The target is a tail protein with this sequence: MGQTTSALWRELLHKPGTEREYKFDVAGTEYGKDAEVSHSVESQLFEEFGIGNACCATLKLALYADNVPRAATIKRYLRLVNGSQATDWIPKGVFFTNRRSCDGDYWELEAYDAMRKADVVWEPYQSLTFPMTMPDAVNIFCQLMGVELDSRTVLNSSYTIDYPANNYTIRNELCFIAAAHGGNWIITDAGKLLLIPLLSMPSETNYLITEAGNAITFGGVRILV

The starting design is a 63-residue minibinder: SKLSPEEIIEKAIEIIREIFKERGVSEKIAEKLLKLFRKALERFGANPEIIKENFKVAEFFPR

Structure prediction before any mutation:
Amino acid sequence: MGQTTSALWRELLHKPGTEREYKFDVAGTEYGKDAEVSHSVESQLFEEFGIGNACCATLKLALYADNVPRAATIKRYLRLVNGSQATDWIPKGVFFTNRRSCDGDYWELEAYDAMRKADVVWEPYQSLTFPMTMPDAVNIFCQLMGVELDSRTVLNSSYTIDYPANNYTIRNELCFIAAAHGGNWIITDAGKLLLIPLLSMPSETNYLITEAGNAITFGGVRILV
Amino acid sequence: SKLSPEEIIEKAIEIIREIFKERGVSEKIAEKLLKLFRKALERFGANPEIIKENFKVAEFFPR
Repeated sequence: MGQTTSALWRELLHKPGTEREYKFDVAGTEYGKDAEVSHSVESQLFEEFGIGNACCATLKLALYADNVPRAATIKRYLRLVNGSQATDWIPKGVFFTNRRSCDGDYWELEAYDAMRKADVVWEPYQSLTFPMTMPDAVNIFCQLMGVELDSRTVLNSSYTIDYPANNYTIRNELCFIAAAHGGNWIITDAGKLLLIPLLSMPSETNYLITEAGNAITFGGVRILV
Repeated sequence: SKLSPEEIIEKAIEIIREIFKERGVSEKIAEKLLKLFRKALERFGANPEIIKENFKVAEFFPR
């Protein structure tokens, strides 16, 4: 189901009085507005106008909870509410805890999206054959990172990697591939790896870099994919 | 008589630098991008198709 294609979502997005409501799944336990104190998401995509980035988003979340495990996956969800109308929940990011602290039942969490998983040196295993295409290399990186490639990603299959890695991290390799394609990598709201071309946009969607740290579709305030 | 991969990369970088200057790209942004393009071309063996794409990208940067 597309996050931004629901008829009710589109109706409420522009309706006066509509409010945003968030909830979080922290290690399998759900926390809604009554438990959340605050949160923010910051993304490297919007730090400077550029290309060749493999952007990581950071979640900071403060909430009341009985316990938060040391290693937690945090899933963020958003819905729109206006009076008695409420949309379905849509995914707004998957994050992995980096730091946690508590004072009684008050917790402060810092978590990164899956791009953080690319911060490891890549060592090609013996069965790999070079040259390989960039799409094949990206598939390997997705396997190593434990992420899916977003199907909207366009990679030039005539581009090759002729030699094994020279002690580069997966993230370094992704940056080089993004540079070769004139774009930037992000982790989507659904937790998938996506190459965003800086200089081209889909006809029904436009990407706009915002201070909110998310890839935002262009066309007023509508959120598209 | 033939240029080494390193020489090809340096020539490409200088061409891209001139494109950025003509497009009015700030020196700070240009130097950051040039370092990235250089490392990517070093990684990919001075690939002529990637070089062509780099020129195309540089031409699209706004003044």

The site combines a helical patch, including the target's F176, I177, A179 and A180, with loops carrying F49, I51 and Y159. Acidic E173 and nonpolar L199 also contribute. The binder meets this surface mainly through its second and third helices.

All the structures and binding effects here are computed predictions, with no laboratory measurement behind them. Each round makes substitutions in the best design so far, called the parent, and is judged against it.

Problem 1: Would F44Y with V57F hurt the binder's grip on the target?

Solution: Yes, predicted binding is far weaker, and the parent stays. In helix 2, the binder's F44 nestles among the target's M134, I161, F176, I177 and A180, while V57 in helix 3 meets target I51 and L199. The variant has no reliable pose. Tyrosine may bury a hydroxyl in a greasy pocket, or phenylalanine may crowd the valine's space.

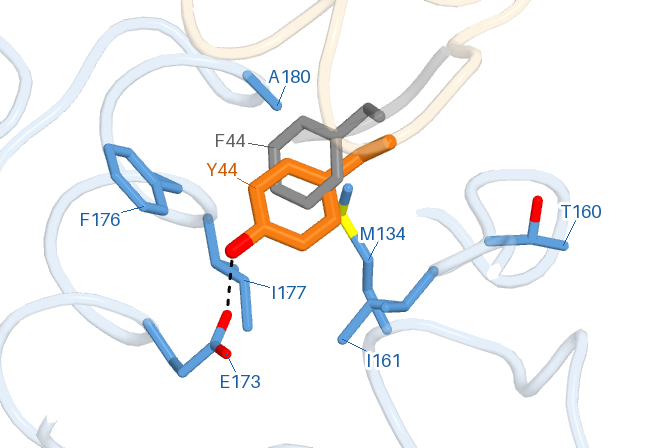
F44Y near target M134, I161 and F176, with the old side chain gray, the new one orange and target residues blue. Here and below, any dashes link polar atoms that lie close in one sampled model; only those that persist from model to model count as bonds in the text.

Problem 2: Is binding impaired by L33E and N54E?

Solution: Yes, severely in the prediction, so both are dropped. The parent's L33 in helix 2 only grazes target I51, as N54 in helix 3 does A179. The variant cannot be placed with confidence, perhaps because charged glutamates resist losing their water beside nonpolar residues.

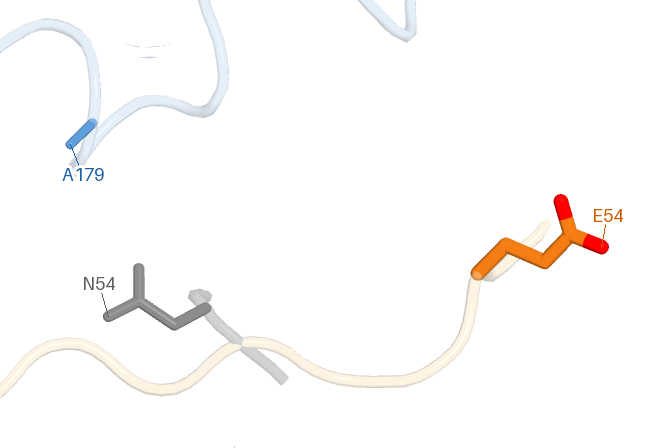
N54E overlaid on the parent's pose, beside target A179.

Problem 3: How would K56R and F61Y change the binder's engagement with the target?

Solution: They strengthen predicted engagement, and this variant becomes the parent. In helix 3, K56 has no lasting contact, whereas arginine reaches target P202. The ring at binder loop position 61 moves from target F49 to G50 and L198, and the binder's P62 also gains L198. Broader coverage may explain the improvement, though neither substitution is tested alone.

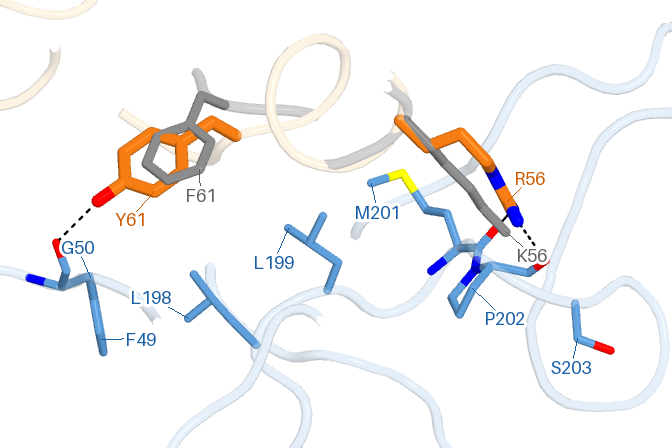
F61Y and K56R with target F49, G50, L198 and P202.

Problem 4: Would F37Y with V57W loosen the binder's hold?

Solution: Yes, modelled binding falls sharply, and the parent stands. Its F37 in helix 2 rests on target I51, and its V57 on L199. No trustworthy pose emerges for the variant. The added hydroxyl may lack a partner, or tryptophan may be too large to replace valine.

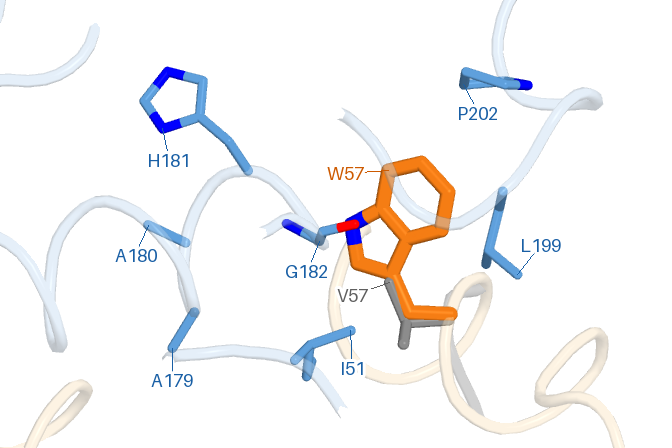
V57W overlaid on the parent's pose, near target I51, G182 and L199.

Problem 5: Do L36K and A40L impair binding?

Solution: Yes, the predicted loss is large, and neither is kept. Along helix 2, the parent's L36 lies against target G52 and A179, and its A40 against F176. The new contacts are uncertain, but lysine could bring charge into a nonpolar spot, and leucine could prop the helix away.

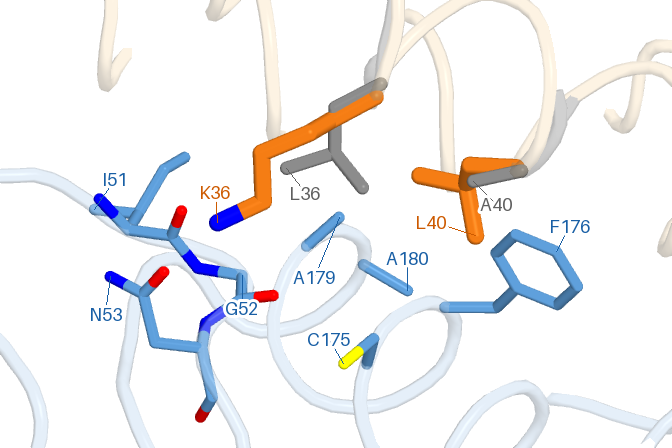
L36K and A40L in the parent's pose, with target G52, F176 and A179.

Problem 6: How would N54E with V57L change engagement?

Solution: It greatly weakens computed engagement, leaving the parent in place. The binder's N54 brushes target A179 and its V57 leans on L199, but the variant finds no dependable pose. Both variants carrying N54E fare badly, which casts suspicion on the charge without clearing the larger leucine.

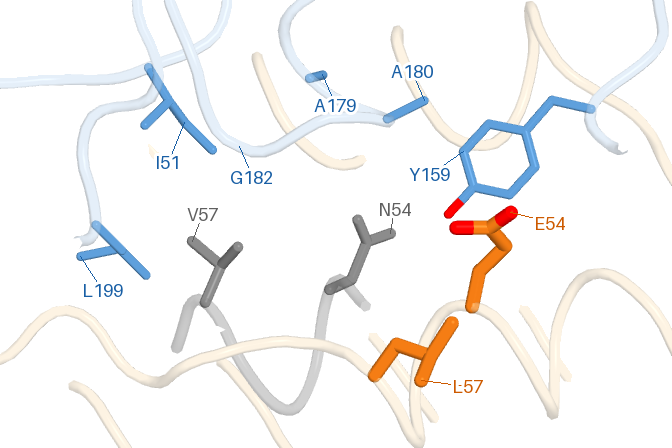
N54E and V57L in the parent's pose, near target I51, A179 and L199.

Problem 7: Would F37L and R43I hurt the binder's grip?

Solution: Yes, the predicted grip is far weaker, and both are discarded. The parent's R43 in helix 2 forms a salt bridge with target E173, hydrogen-bonds to the backbone of Y163, and lies along A165, Y168 and F176. An isoleucine side chain can make neither polar interaction, and leucine may cover target I51 less well than F37 does. The variant's placement is unresolved.

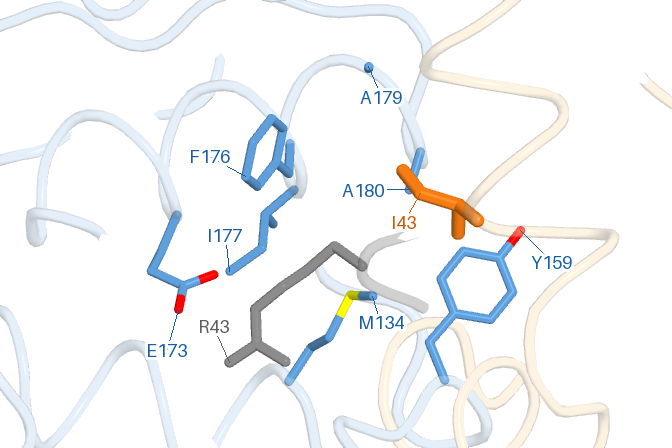
R43I overlaid on the parent's pose, near target E173 and F176.

Problem 8: Is binding impaired by K39R and R43K?

Solution: Yes, heavily in the model, so the parent remains. Its K39 in helix 2 shares target F176 with R43. Both substitutions preserve charge, yet no convincing pose survives. Charge alone seems insufficient: lysine may miss the hydrogen-bonding geometry of arginine's flat tip, though K39R could also contribute.

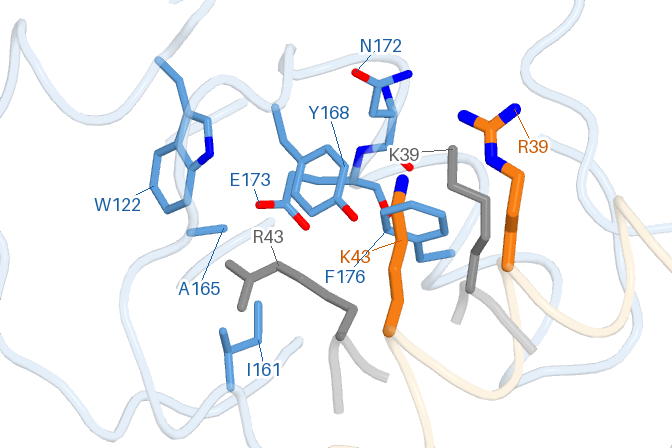
R43K and K39R in the parent's pose, with target Y168, E173 and F176.

Problem 9: How would K39H, R43V and F60G alter engagement?

Solution: They weaken it drastically in the prediction, and none is retained. Valine cannot reproduce the binder's salt bridge to target E173, and glycine removes the helix 3 ring that covers target L199. Histidine may also fit target F176 differently. Without a credible pose, the blame cannot be divided.

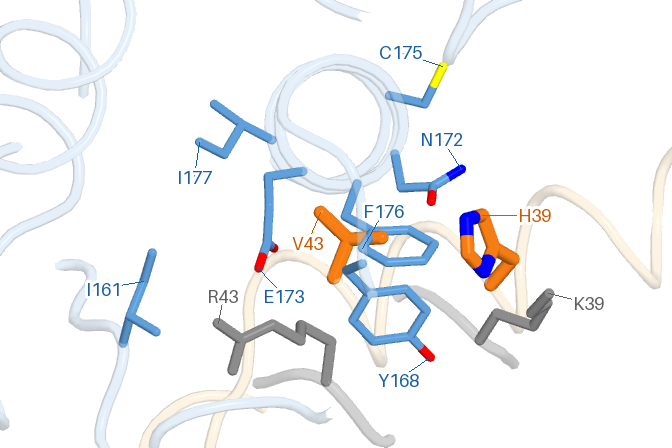
R43V and K39H in the parent's pose, beside target Y168, E173 and F176.

Problem 10: Would I50L with P62I weaken the binder's hold?

Solution: Yes, expected binding drops steeply, and the parent is unchanged. Its I50 in helix 3 sits against target Y159 and A180, and its loop residue P62 against L198. The variant has no clear docking position. Both replacements are nonpolar, so side-chain shape or proline's rigidity may matter.

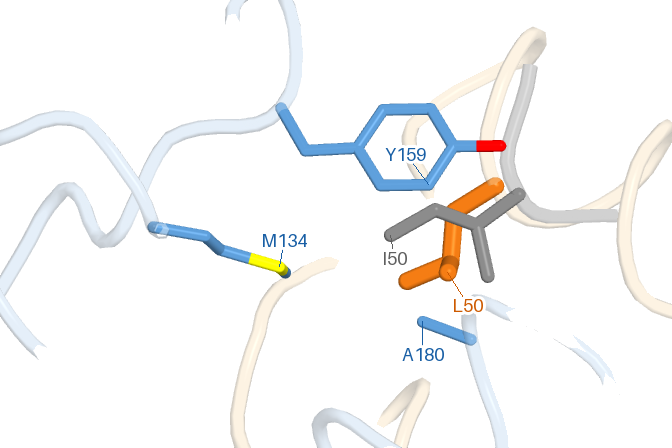
I50L overlaid on the parent's pose, with target M134, Y159 and A180.

Problem 11: Is binding impaired by L36Y, R43N and V57F?

Solution: Yes, predicted binding is much poorer, and all are dropped. The pose is uncertain, but asparagine is neutral and probably too short to replace R43 at target E173 and Y163. The new rings may also crowd target G52, A179 and L199, where the parent's L36 and V57 fit.

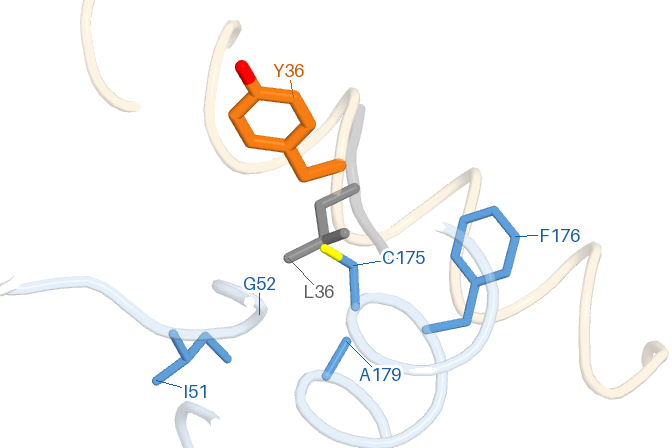
L36Y in the parent's pose, near target I51, G52 and A179.

Problem 12: What would R43F, F44W and R56V do to engagement?

Solution: They greatly weaken modelled engagement, so the parent stays. No reliable complex shows why. Plausibly, phenylalanine forfeits the polar links to target E173 and Y163, tryptophan overfills the pocket around M134 and I177, and valine falls short of P202.

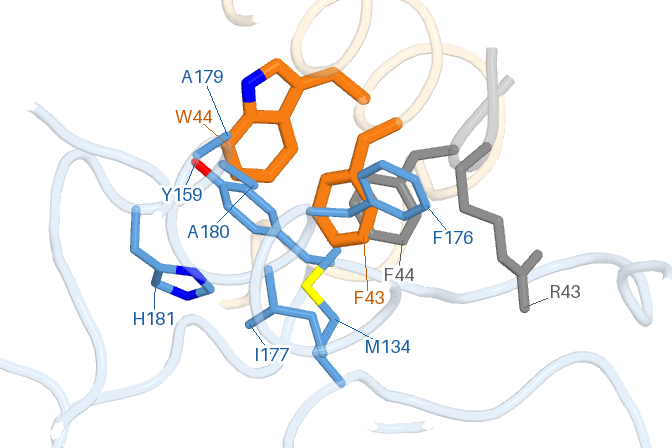
F44W and R43F in the parent's pose, among target M134, F176 and I177.

Problem 13: Would I50W, R56M and P62D hurt the grip?

Solution: Yes, the computed grip is far worse, and none carries forward. The variant cannot be positioned reliably. Tryptophan may be too bulky for the binder's I50 site against target Y159 and A180, while aspartate seems a poor partner for L198. Methionine also removes the charge from the side chain meeting target P202.

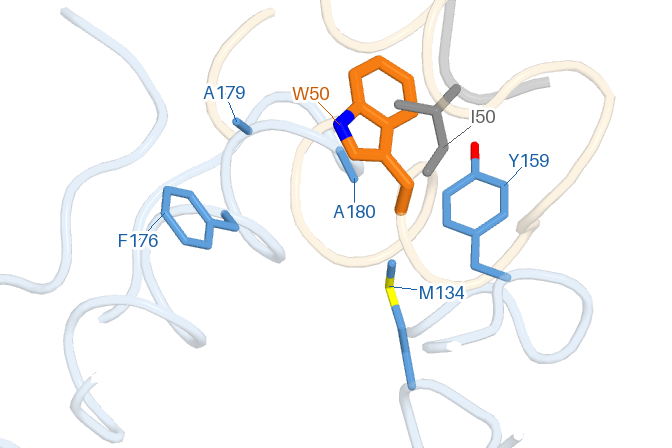
I50W overlaid on the parent's pose, beside target Y159 and A180.

Problem 14: Is binding impaired by I13V, F20L and A46P?

Solution: Not at all; predicted binding is enhanced, and all three enter the parent. Binder positions 13 and 20 in helix 1 and 46 in a loop make no persistent target contact before or after. The binder's R56 gains target S203, but contacts hardly explain the result. Altered internal packing or a stiffer loop might help.

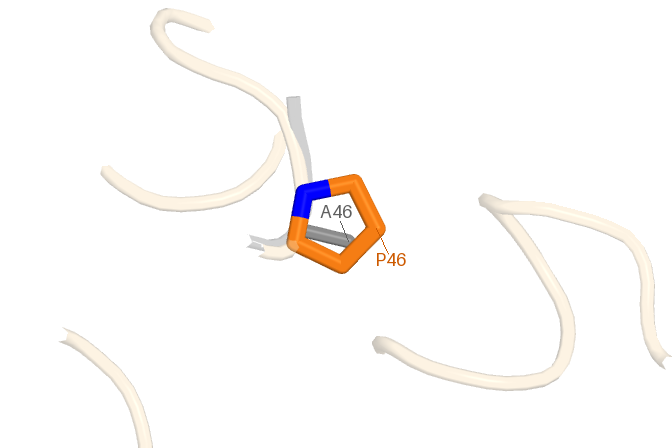
A46P, with no target residue close enough to be drawn.

Problem 15: How would E18Q and N54F change engagement?

Solution: They weaken predicted engagement, and the parent holds. Binder position 18 in helix 1 stays out of contact, while F54 presses against target A179 and A180, which asparagine only skims. The binder's Y61 gains target F49, but its L36 loses G52, I50 loses A180 and R56 loses L199. The new ring may make room at its neighbors' expense.

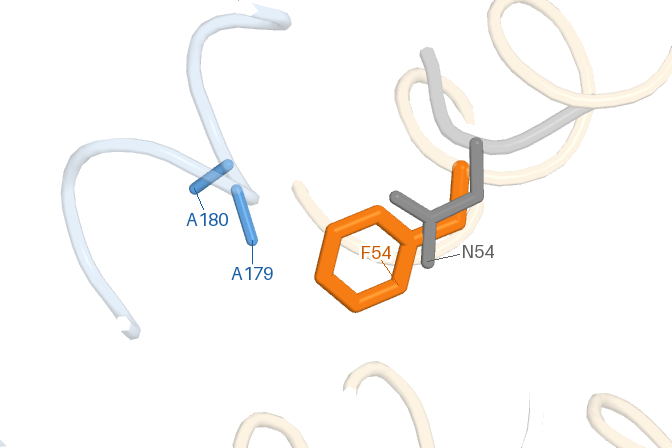
N54F beside target A179 and A180.

Problem 16: Would L36T with N54F hurt the binder's grip?

Solution: No, it improves the predicted grip, giving a new parent. F54 again covers target A179 and A180, while T36 keeps only I51, giving up leucine's contacts with G52 and A179. The pose shifts: binder E53 gains target G182 and V57 gains I51, while binder L33 leaves I51, and K39 and A40 leave F176. Threonine may free space for the ring near A179, although this variant also differs from the previous one in lacking E18Q.

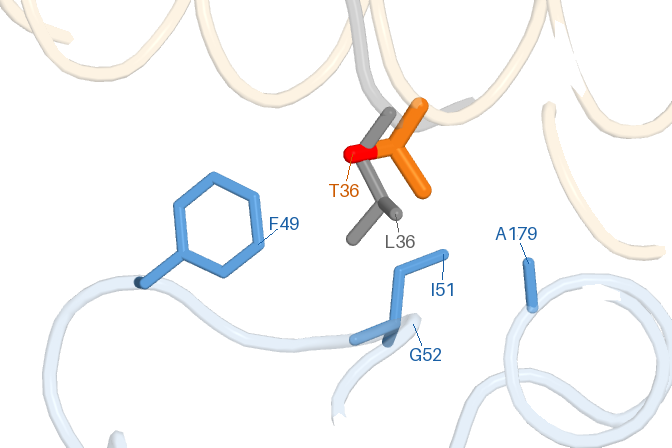
L36T with target F49, I51, G52 and A179.

Problem 17: Is binding impaired by N47D, F60S and Y61F?

Solution: Yes, it is predicted to be weaker, so the parent is kept. Binder loop position 47 grazes target Y159 either way. Serine scarcely reaches target L199, where F60 rests, and F61 keeps F49 but loses L198, as does the binder's P62. Binder L33 gains target F49 and V57 gains L199, apparently too little compensation.

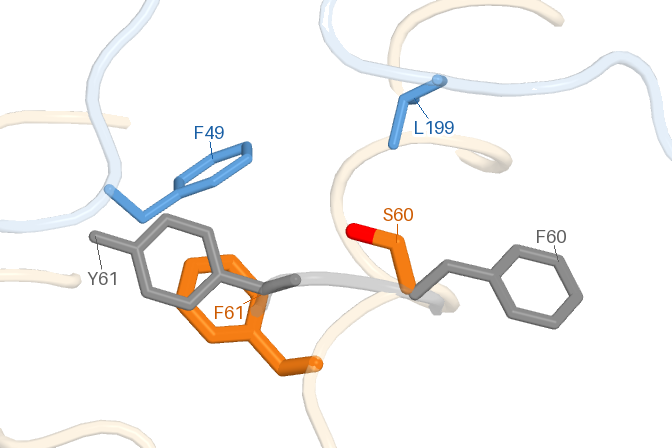
Y61F and F60S near target F49 and L199.

Problem 18: How would E53S and Y61H change engagement?

Solution: They weaken predicted engagement by a wide margin, and neither is kept. In helix 3, E53 lies against target H181 and G182, whereas serine hydrogen-bonds to the backbone of A180. H61 retains target F49 but loses L198. As the pose shifts, binder L33 gains target I51, but F44 loses A180, F60 loses L199, and E49 loses its backbone hydrogen bond to Y159. Those losses seem to outweigh the new bond.

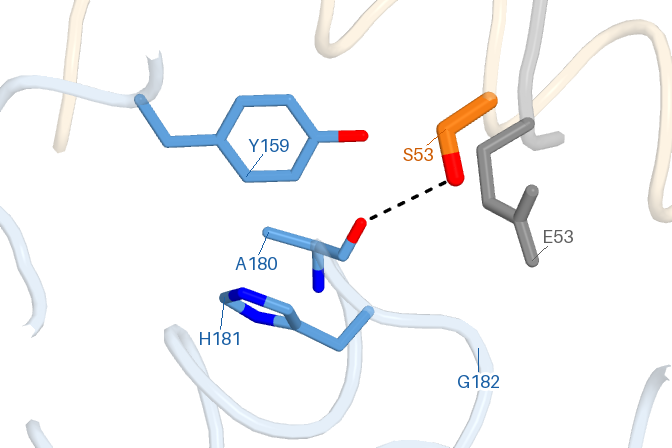
E53S with target A180, H181 and G182.

The best design comes from round 16: SKLSPEEIIEKAVEIIREILKERGVSEKIAEKLLKTFRKALERFGPNPEIIKEFFRVAEFYPR

It carries I13V, F20L, L36T, A46P, N54F, K56R and F61Y. Its predicted binding is far better than the starting design's, and its interface is modelled with confidence.

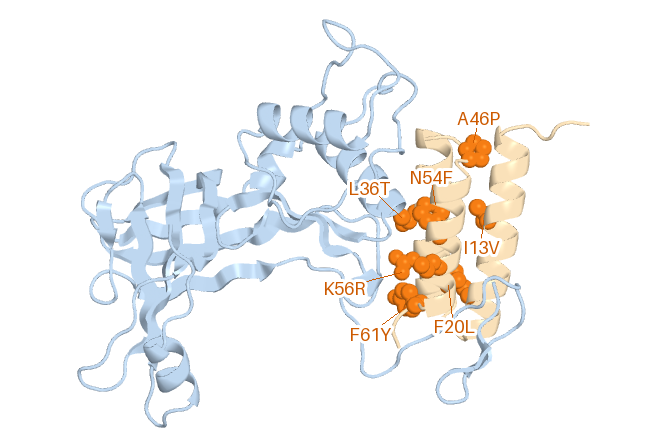
The whole final complex, with the target pale blue, the binder pale orange and the substituted side chains as orange spheres.

The predictions favor a closely fitted nonpolar center: phenylalanine at binder position 44 among target M134, I161, F176, I177 and A180, with isoleucine at 50 against Y159 and A180. Beside it, they favor arginine at 43, which reaches both target E173 and the Y163 backbone. Target I51 is covered by the binder's T36, F37 and compact V57. A ring at 54 suits target A179 and A180 when paired with the small threonine at 36.

Toward the binder's C-terminus, the favored arrangement puts E53 against target H181 and G182, R56 and F60 on L199, and Y61 and P62 on L198. The predictions disfavor variants with extra bulk at 44, 50 or 57, new charges beside the nonpolar patch, a replacement for R43, or a tiny residue at 60. Because every round combines substitutions, these preferences for individual positions remain inferences.